The target is a Hint domain-containing protein from an unclassified Actinobaculum, possibly just one domain of it.

Target sequence: MSLSGLDPYADVTLADITHVRVADLQVGDTLLSFGNPEGPATEFPWTMFSFNAAVTRVCRTRQEALHFFFDDGRHLTTAAAQHFVSGGKWVQAQDLAVGSEIPVAMFAAGPESNAVAWGGTCEVTAIEPLGAIDLVDVETSTGTFFAIGLAMGC

Starting minibinder sequence: GEVKIDEPFSRVLVAVIEKGEPFIKNYLLEYDEDVEFTEEDLEEIADELVERFLEEEGLDIPEEEIDVVVFGFPKNYKYGQRGVVLYIR

Here is the predicted structure of the unmutated complex.
């Protein structure tokens, strides 16, 4: 099976809308997530409500990696098999191309829990293959979380 | 924690979804200047957009089958900032 994974320094979003390096996560940490408790699938798991997700596993892995540049100045290194959302579907990083549009999350503080709005996209402007490198693979109770404001599937 | 409604915002996004459906309809309301909303103002916005959603989609279902969230964001929201949930139905 192909595994997900992120560069150890990538920001991930906690349930309180603070951001930490993915390498600093511990099992039991609470992340902001969105409405697919079943995990990544071939169909887009969509809701307008956020969920809190528990980190259930954090593993270091060595995997084929890609580095992405986006038109809004973001950049991110992921495993080739890392799931993004593009075109309303879960899409692996290795299947993204220059010009692919990725929905961006807008985070909002709420009265009982925090929430995510989907107000736009960013566009991939360059992709650099990096070969096999050490990455961090995160699993969550919902199968989803956010890295640098982008939806991630486990 | 309780969210204050009296903060000014220049951009309001209203997400409307029929329960059980995977698709969200977003309505963007932009204001030239910061606006403060009462709870009554937000309820009226939600009611209007639910009616519009039902008409646009050709749906004849009770409003109780519609979820609504009203968000307030700064004009030039960027990663690292946060908005506020103003109203939930």
């Amino acid at each position: 099976m192909s595994l997900s994974g992120l560069d150890p320094y990538a920001d991930v979003t906690l349930a309180d809308i603070t951001h930490v390096r993915v390498a600093d996560l511990q099992v039991g940490d609470t992340l902001l997530s969105f409405g697919n408790p079943e995990g990544p699938a071939t169909e887009f798991p969509w809701t307008m409500f956020s969920f809190n997700a528990a980190v259930t596993r954090v593993c270091r892995t060595r995997q084929e990696a890609l580095h992405f540049f986006f038109d809004d100045g973001r950049h991110l290194t992921t495993a080739a098999a890392q799931h993004f959302v593009s075109g309303g579907k879960w899409v692996q990083a290795q299947d993204l191309a220059v010009g692919s549009e990725i929905p961006v999350a807008m985070f909002a503080a709420g009265p009982e829990s925090n929430a995510v709005a989907w107000g736009g996209t960013c566009e991939v402007t360059a992709i650099e293959p990096l070969g096999a490198i050490d990455l961090v693979d995160v699993e969550t109770s919902t199968g989803t979380f956010f890295a640098i404001g982008l939806a991630m599937g486990c | 924690g309780e969210v204050k409604i009296d903060e000014p915002f220049s951009r309001v996004l209203v997400a409307v979804i029929e329960k059980g459906e995977p698709f969200i309809k977003n309505y963007l309301l932009e204001y030239d200047e910061d606006v403060e909303f009462t709870e009554e103002d937000l309820e009226e916005i939600a009611d209007e957009l639910v009616e519009r959603f039902l008409e646009e989609e050709g749906l004849d279902i009770p409003e109780e089958e519609i979820d609504v969230v009203v968000f307030g964001f700064p004009k030039n929201y960027k990663y690292g900032q946060r908005g506020v949930v103003l109203y939930i139905r």

All structures and effects on binding described here are computer predictions, and none has been measured.

## Mutant 1: p.Phe23Tyr

Phe23 sits in a binder loop and only grazes the target's Trp46. With tyrosine in its place, the mutant ranks about level with the template, the best design so far, which here is the starting sequence. The new ring grazes Trp46 too, and its hydroxyl apparently finds nothing useful to do. The mutation is not kept.

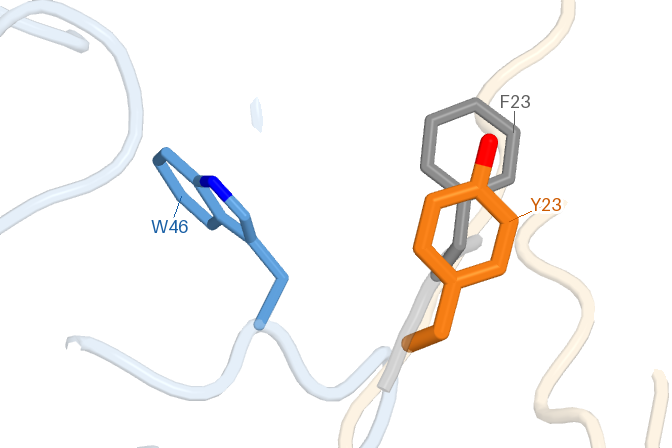
p.Phe23Tyr beside target Trp46, with the old side chain in gray, the new one in orange and target residues in blue. Here and below, any dashes link polar atoms that lie close in one sampled model; the text follows the consensus of the predictions, so the two can differ.

## Mutant 2: p.Tyr79Arg

The binder's loop residue Tyr79 hydrogen-bonds to target Asp11 and His19 and packs against His19, Phe107, Ile148 and Gly149. The arginine mutant ranks worse and is dropped. Arg79 forms a salt bridge with Asp11, but retains only the packing on Ile148 and brings its positive charge near the target's Arg74. One ion pair probably cannot repay both the lost ring contacts and the repulsion.

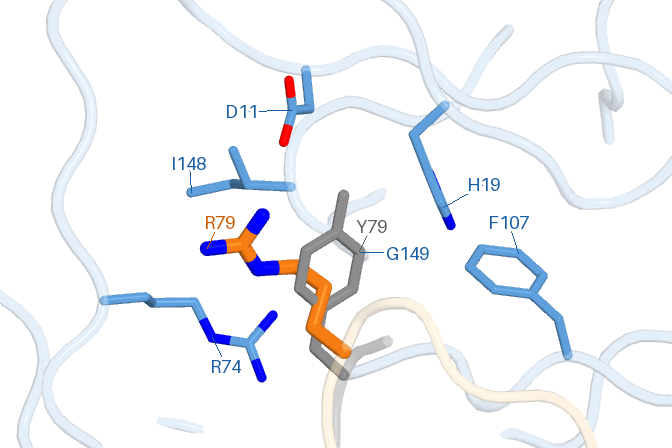
p.Tyr79Arg among target Asp11, His19, Arg74, Phe107, Ile148 and Gly149.

## Mutant 3: p.Val85Ile

Val85, in binder strand 4, makes a backbone hydrogen bond with target Ala109 and rests on Gly110 and Pro111. Isoleucine leaves the ranking essentially unchanged, so valine stays. The backbone bond survives, while the side chain now touches Ala109, Gly110 and Ala115. This looks like an even exchange of small hydrophobic contacts.

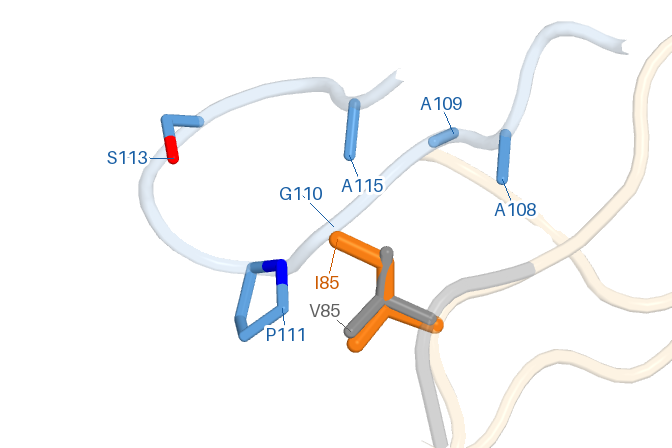
p.Val85Ile near target Ala109, Gly110, Pro111 and Ala115.

## Mutant 4: p.Tyr77Asp

From a binder loop, Tyr77 lies against target Met106 and hydrogen-bonds to the backbone of Phe107. With aspartate, the design ranks far worse and is discarded. No reliable bound arrangement emerges, so new contacts cannot be assigned. A short, charged side chain is probably unable to cover the methionine or reach the same backbone partner.

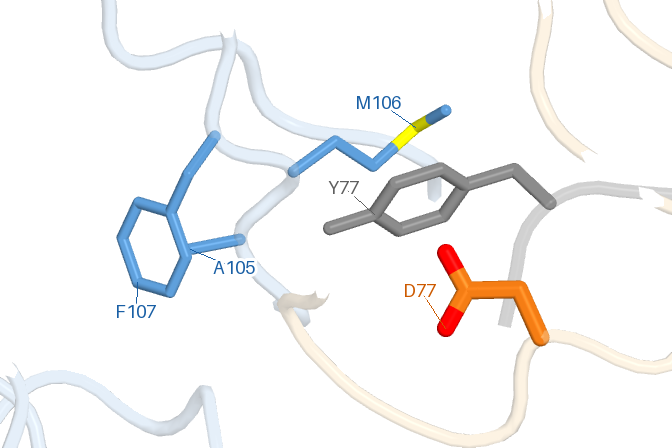
p.Tyr77Asp beside target Ala105, Met106 and Phe107.

## Mutant 5: p.Val84Ser

Val84, in binder strand 4, just brushes target Ala108 and Ala109. The serine mutant ranks much like the template and does not replace it. Ser84 is equally marginal to the interface, which suggests that little depends on a hydrophobic side chain here.

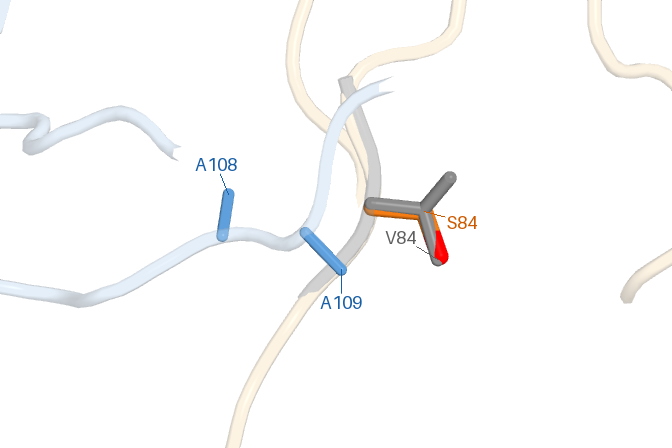
p.Val84Ser near target Ala108 and Ala109.

## Mutant 6: p.Ile24Ser

In binder strand 2, Ile24 packs against target Trp46, Thr47 and Met48. Serine ranks better, and this mutant becomes the template.

The binder shifts on the target, and Ser24 hydrogen-bonds to target Ser50 both backbone to backbone and through a side-chain interaction. Binder Phe23 now packs on Pro37 and Phe49, and binder Leu13 on Ala115. Some packing is given up, including that of binder Ile17 on Met48 and Val69 on Phe49. The small polar residue probably lets the strand settle closer to Ser50, so the gain may belong to the whole new arrangement.

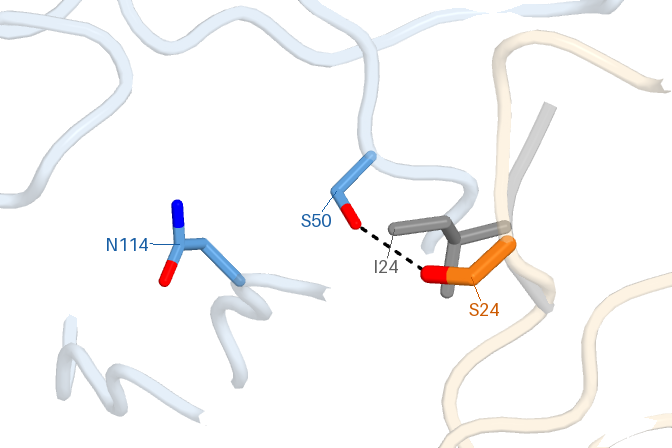
p.Ile24Ser with target Ser50 and Asn114, the old binder laid onto the new pose.

## Mutant 7: p.Val84Pro

In the current template, binder Val84 has no persistent contact with the target. Proline here ranks worse and is not adopted. It makes no lasting contact either, so contacts do not explain the decline. Proline lacks a backbone NH and restricts backbone angles, so it may distort strand 4 where serine did not.

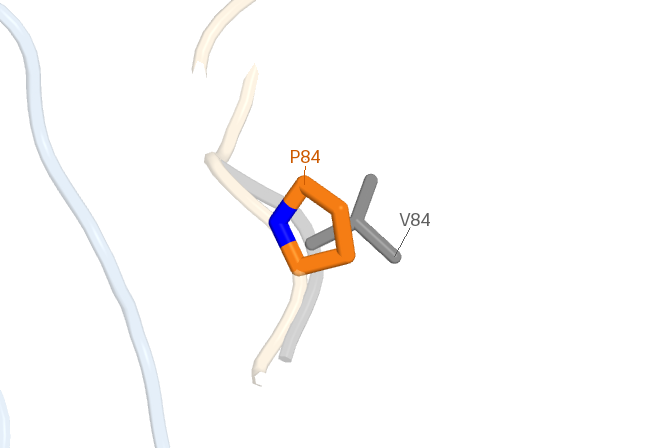
p.Val84Pro, with no target residue close enough to be drawn.

## Mutant 8: p.Phe23Lys

The binder's Phe23 now packs against target Pro37, Phe49 and Phe51. The lysine mutant ranks worse, and phenylalanine is retained. Lys23 finds no stable partner and the binder shifts again, losing the backbone bond from its Ser24 to Ser50 and the packing of its Leu13 on Ala115 and Ala117. Some contacts of the starting design return. The ring, marginal at first, seems to help hold the newer arrangement against a hydrophobic patch.

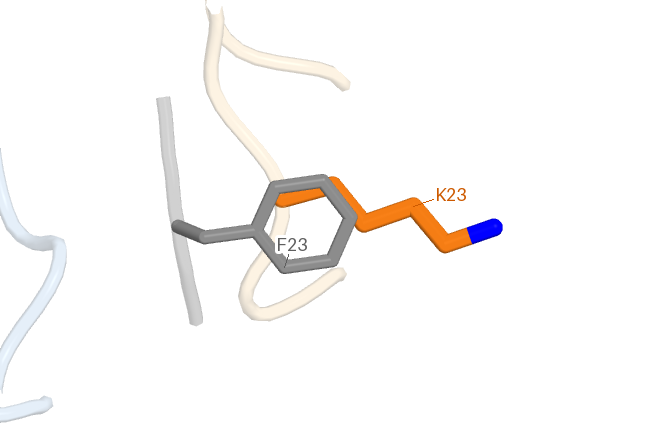
p.Phe23Lys, the old binder laid onto the new pose, with no target residue close enough to be drawn.

## Mutant 9: p.Phe73Leu

Phe73, in binder strand 3, contacts target Met106, Phe107 and Ala108. With leucine the design ranks better, and the template now carries p.Ile24Ser + p.Phe73Leu.

Leu73 touches only Met106. Elsewhere, binder Asn26 gains packing on Ala115, Glu57 on Phe49 and Phe71 on Ser113, while Phe71 leaves Gly110 and Ile88 leaves Pro111. The smaller hydrophobic side chain may let its neighbors seat more comfortably, although the contacts alone do not establish the cause.

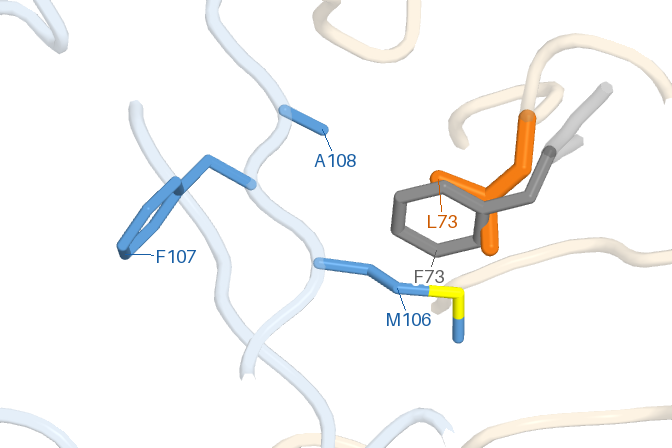
p.Phe73Leu beside target Met106, Phe107 and Ala108.

## Mutant 10: p.Tyr79Ile

Binder Tyr79 still hydrogen-bonds to target Asp11 and His19, with its ring against His19, Phe107, Ile148 and Gly149. Isoleucine ranks far worse and is set aside. Only the packing on Ile148 remains. The backbone of binder Gly80 picks up a hydrogen bond to His19, but binder Gly83 loses its backbone bonds to Phe107 and Ala109. Taken with the arginine result, this suggests the site wants a flat ring and a polar tip together.

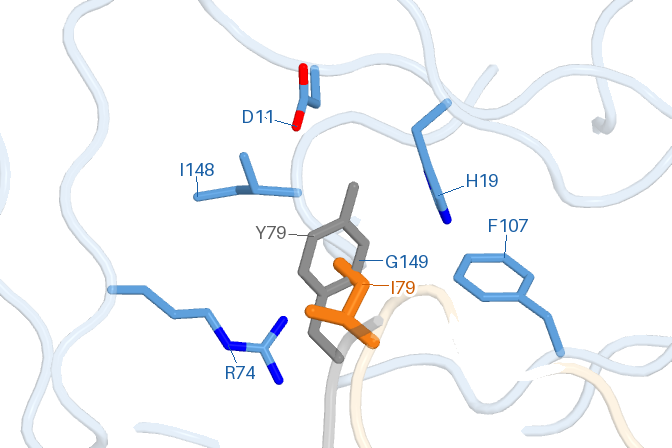
p.Tyr79Ile among target Asp11, His19, Phe107, Ile148 and Gly149.

## Mutant 11: p.Asn26Phe

Asn26, in binder strand 2, pairs its backbone with target Met48, hydrogen-bonds to Ser50 and packs on Met48, Ala115 and Val116. The phenylalanine mutant ranks far worse, leaving the template as it is. The prediction yields no dependable complex. A bulky ring probably does not fit this closely surrounded position, and it cannot replace the amide's hydrogen bonding.

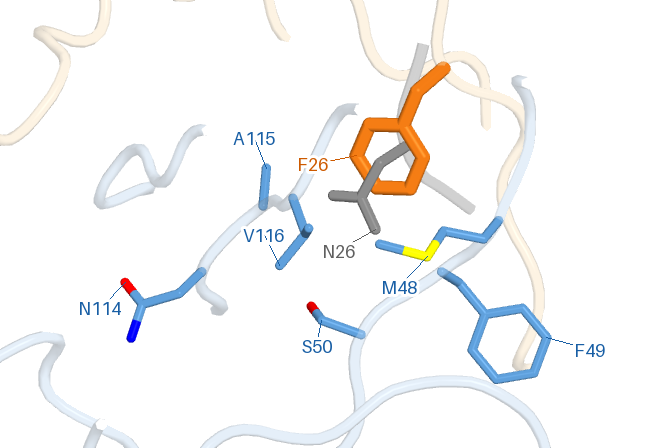
p.Asn26Phe among target Met48, Ser50, Ala115 and Val116.

## Mutant 12: p.Gly83Ala

Gly83, in binder strand 4, forms backbone hydrogen bonds with target Phe107 and Ala109. Alanine ranks far worse, so glycine stays. Ala83 packs on Ala108, but both backbone bonds are gone, as is the packing of binder Arg82 on target Ile17. Even a methyl group appears enough to hold the two strands apart.

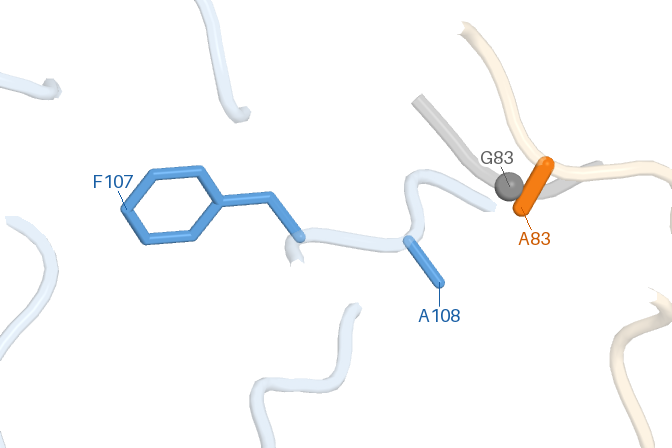
p.Gly83Ala beside target Phe107 and Ala108.

## Mutant 13: p.Arg82Leu

The binder's loop residue Arg82 lies along target Ile17 and hydrogen-bonds to its backbone. This mutant ranks far worse and is not carried forward. No trustworthy binding mode is found for it. Leucine is shorter, branched and uncharged, and may suit this spot poorly despite being able in principle to pack against isoleucine.

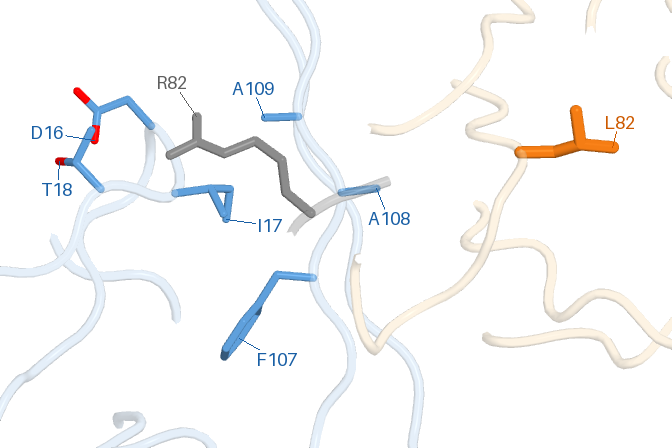
p.Arg82Leu near target Asp16, Ile17 and Thr18, the mutant laid onto the earlier design's pose.

## Mutant 14: p.Arg82Lys

The template again supplies Arg82, with its packing and hydrogen bond at target Ile17. Lysine ranks about the same, and arginine is kept. Lys82 preserves the packing without the hydrogen bond, so that bond seems dispensable. What arginine and lysine share, and leucine lacks, is a long, flexible chain ending in a positive charge. These mutants do not separate the effect of shape from that of charge.

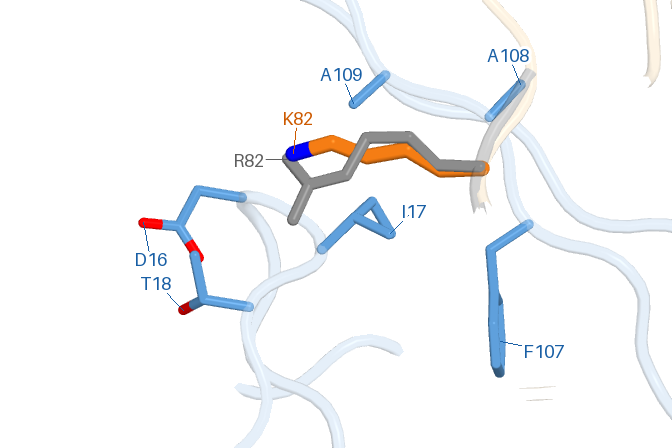
p.Arg82Lys near target Asp16, Ile17 and Thr18.

## Mutant 15: p.Pro22Arg

Pro22, in a binder loop, only skims target Ser50, Phe51 and Asn52. Arginine ranks far worse and is left out. Arg22 skims Ser50 and Phe51, so local contacts explain little. Farther away, binder Gly83 loses its backbone bond to Ala109, and binder Phe71 moves from Ser113 and Asn114 to Gly110. Proline's rigidity may help shape the loop that leads into strand 2 and so position the binder.

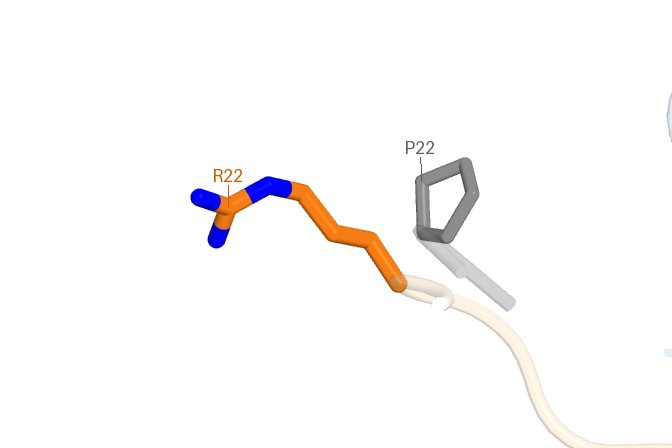
p.Pro22Arg, with no target residue close enough to be drawn.

## The resulting design

The best design is p.Ile24Ser + p.Phe73Leu. It ranks far better than the starting sequence, and its interface is predicted with confidence.

Final sequence: GEVKIDEPFSRVLVAVIEKGEPFSKNYLLEYDEDVEFTEEDLEEIADELVERFLEEEGLDIPEEEIDVVVFGLPKNYKYGQRGVVLYIR

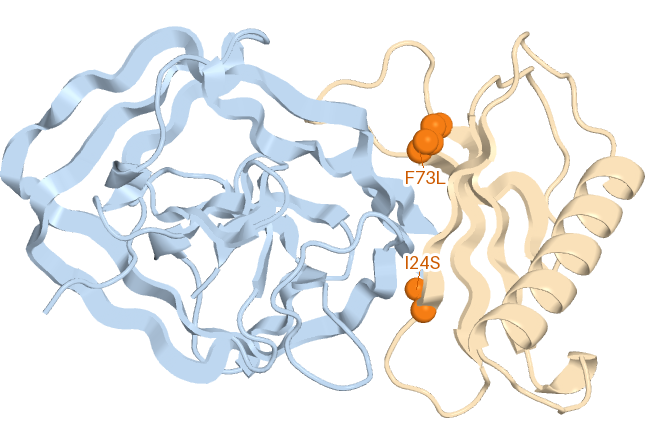
The whole final complex, with the target in pale blue, the binder in pale orange and the side chains that differ from the start as orange spheres.

## What this target wants from a binder

The predictions favor a binder that pairs its backbone with two target strands. Along target Met48 to Ser50, they favor small polar residues, serine at binder position 24 and asparagine at 26, with a ring at 23 against Pro37, Phe49 and Phe51. Along target Phe107 to Ala109, they favor glycine at binder position 83, which appears to let the backbones meet.

Around these pairings, the favored binder has Tyr79 reaching target Asp11 and His19, Tyr77 covering Met106, and leucine in preference to phenylalanine at 73. Position 82 accepts arginine or lysine against target Ile17. Binder Leu13 and Phe71 add packing around target Ala115, although neither was mutated.

The predictions argue against added bulk at binder positions 26 and 83, against trading the rings at 23, 77 and 79 for the non-aromatic residues tried, and against leucine at 82. They also favor keeping proline at 22 and keeping it out of 84, since residues that hardly touch the target can still matter, probably by setting the shape of the binder's backbone.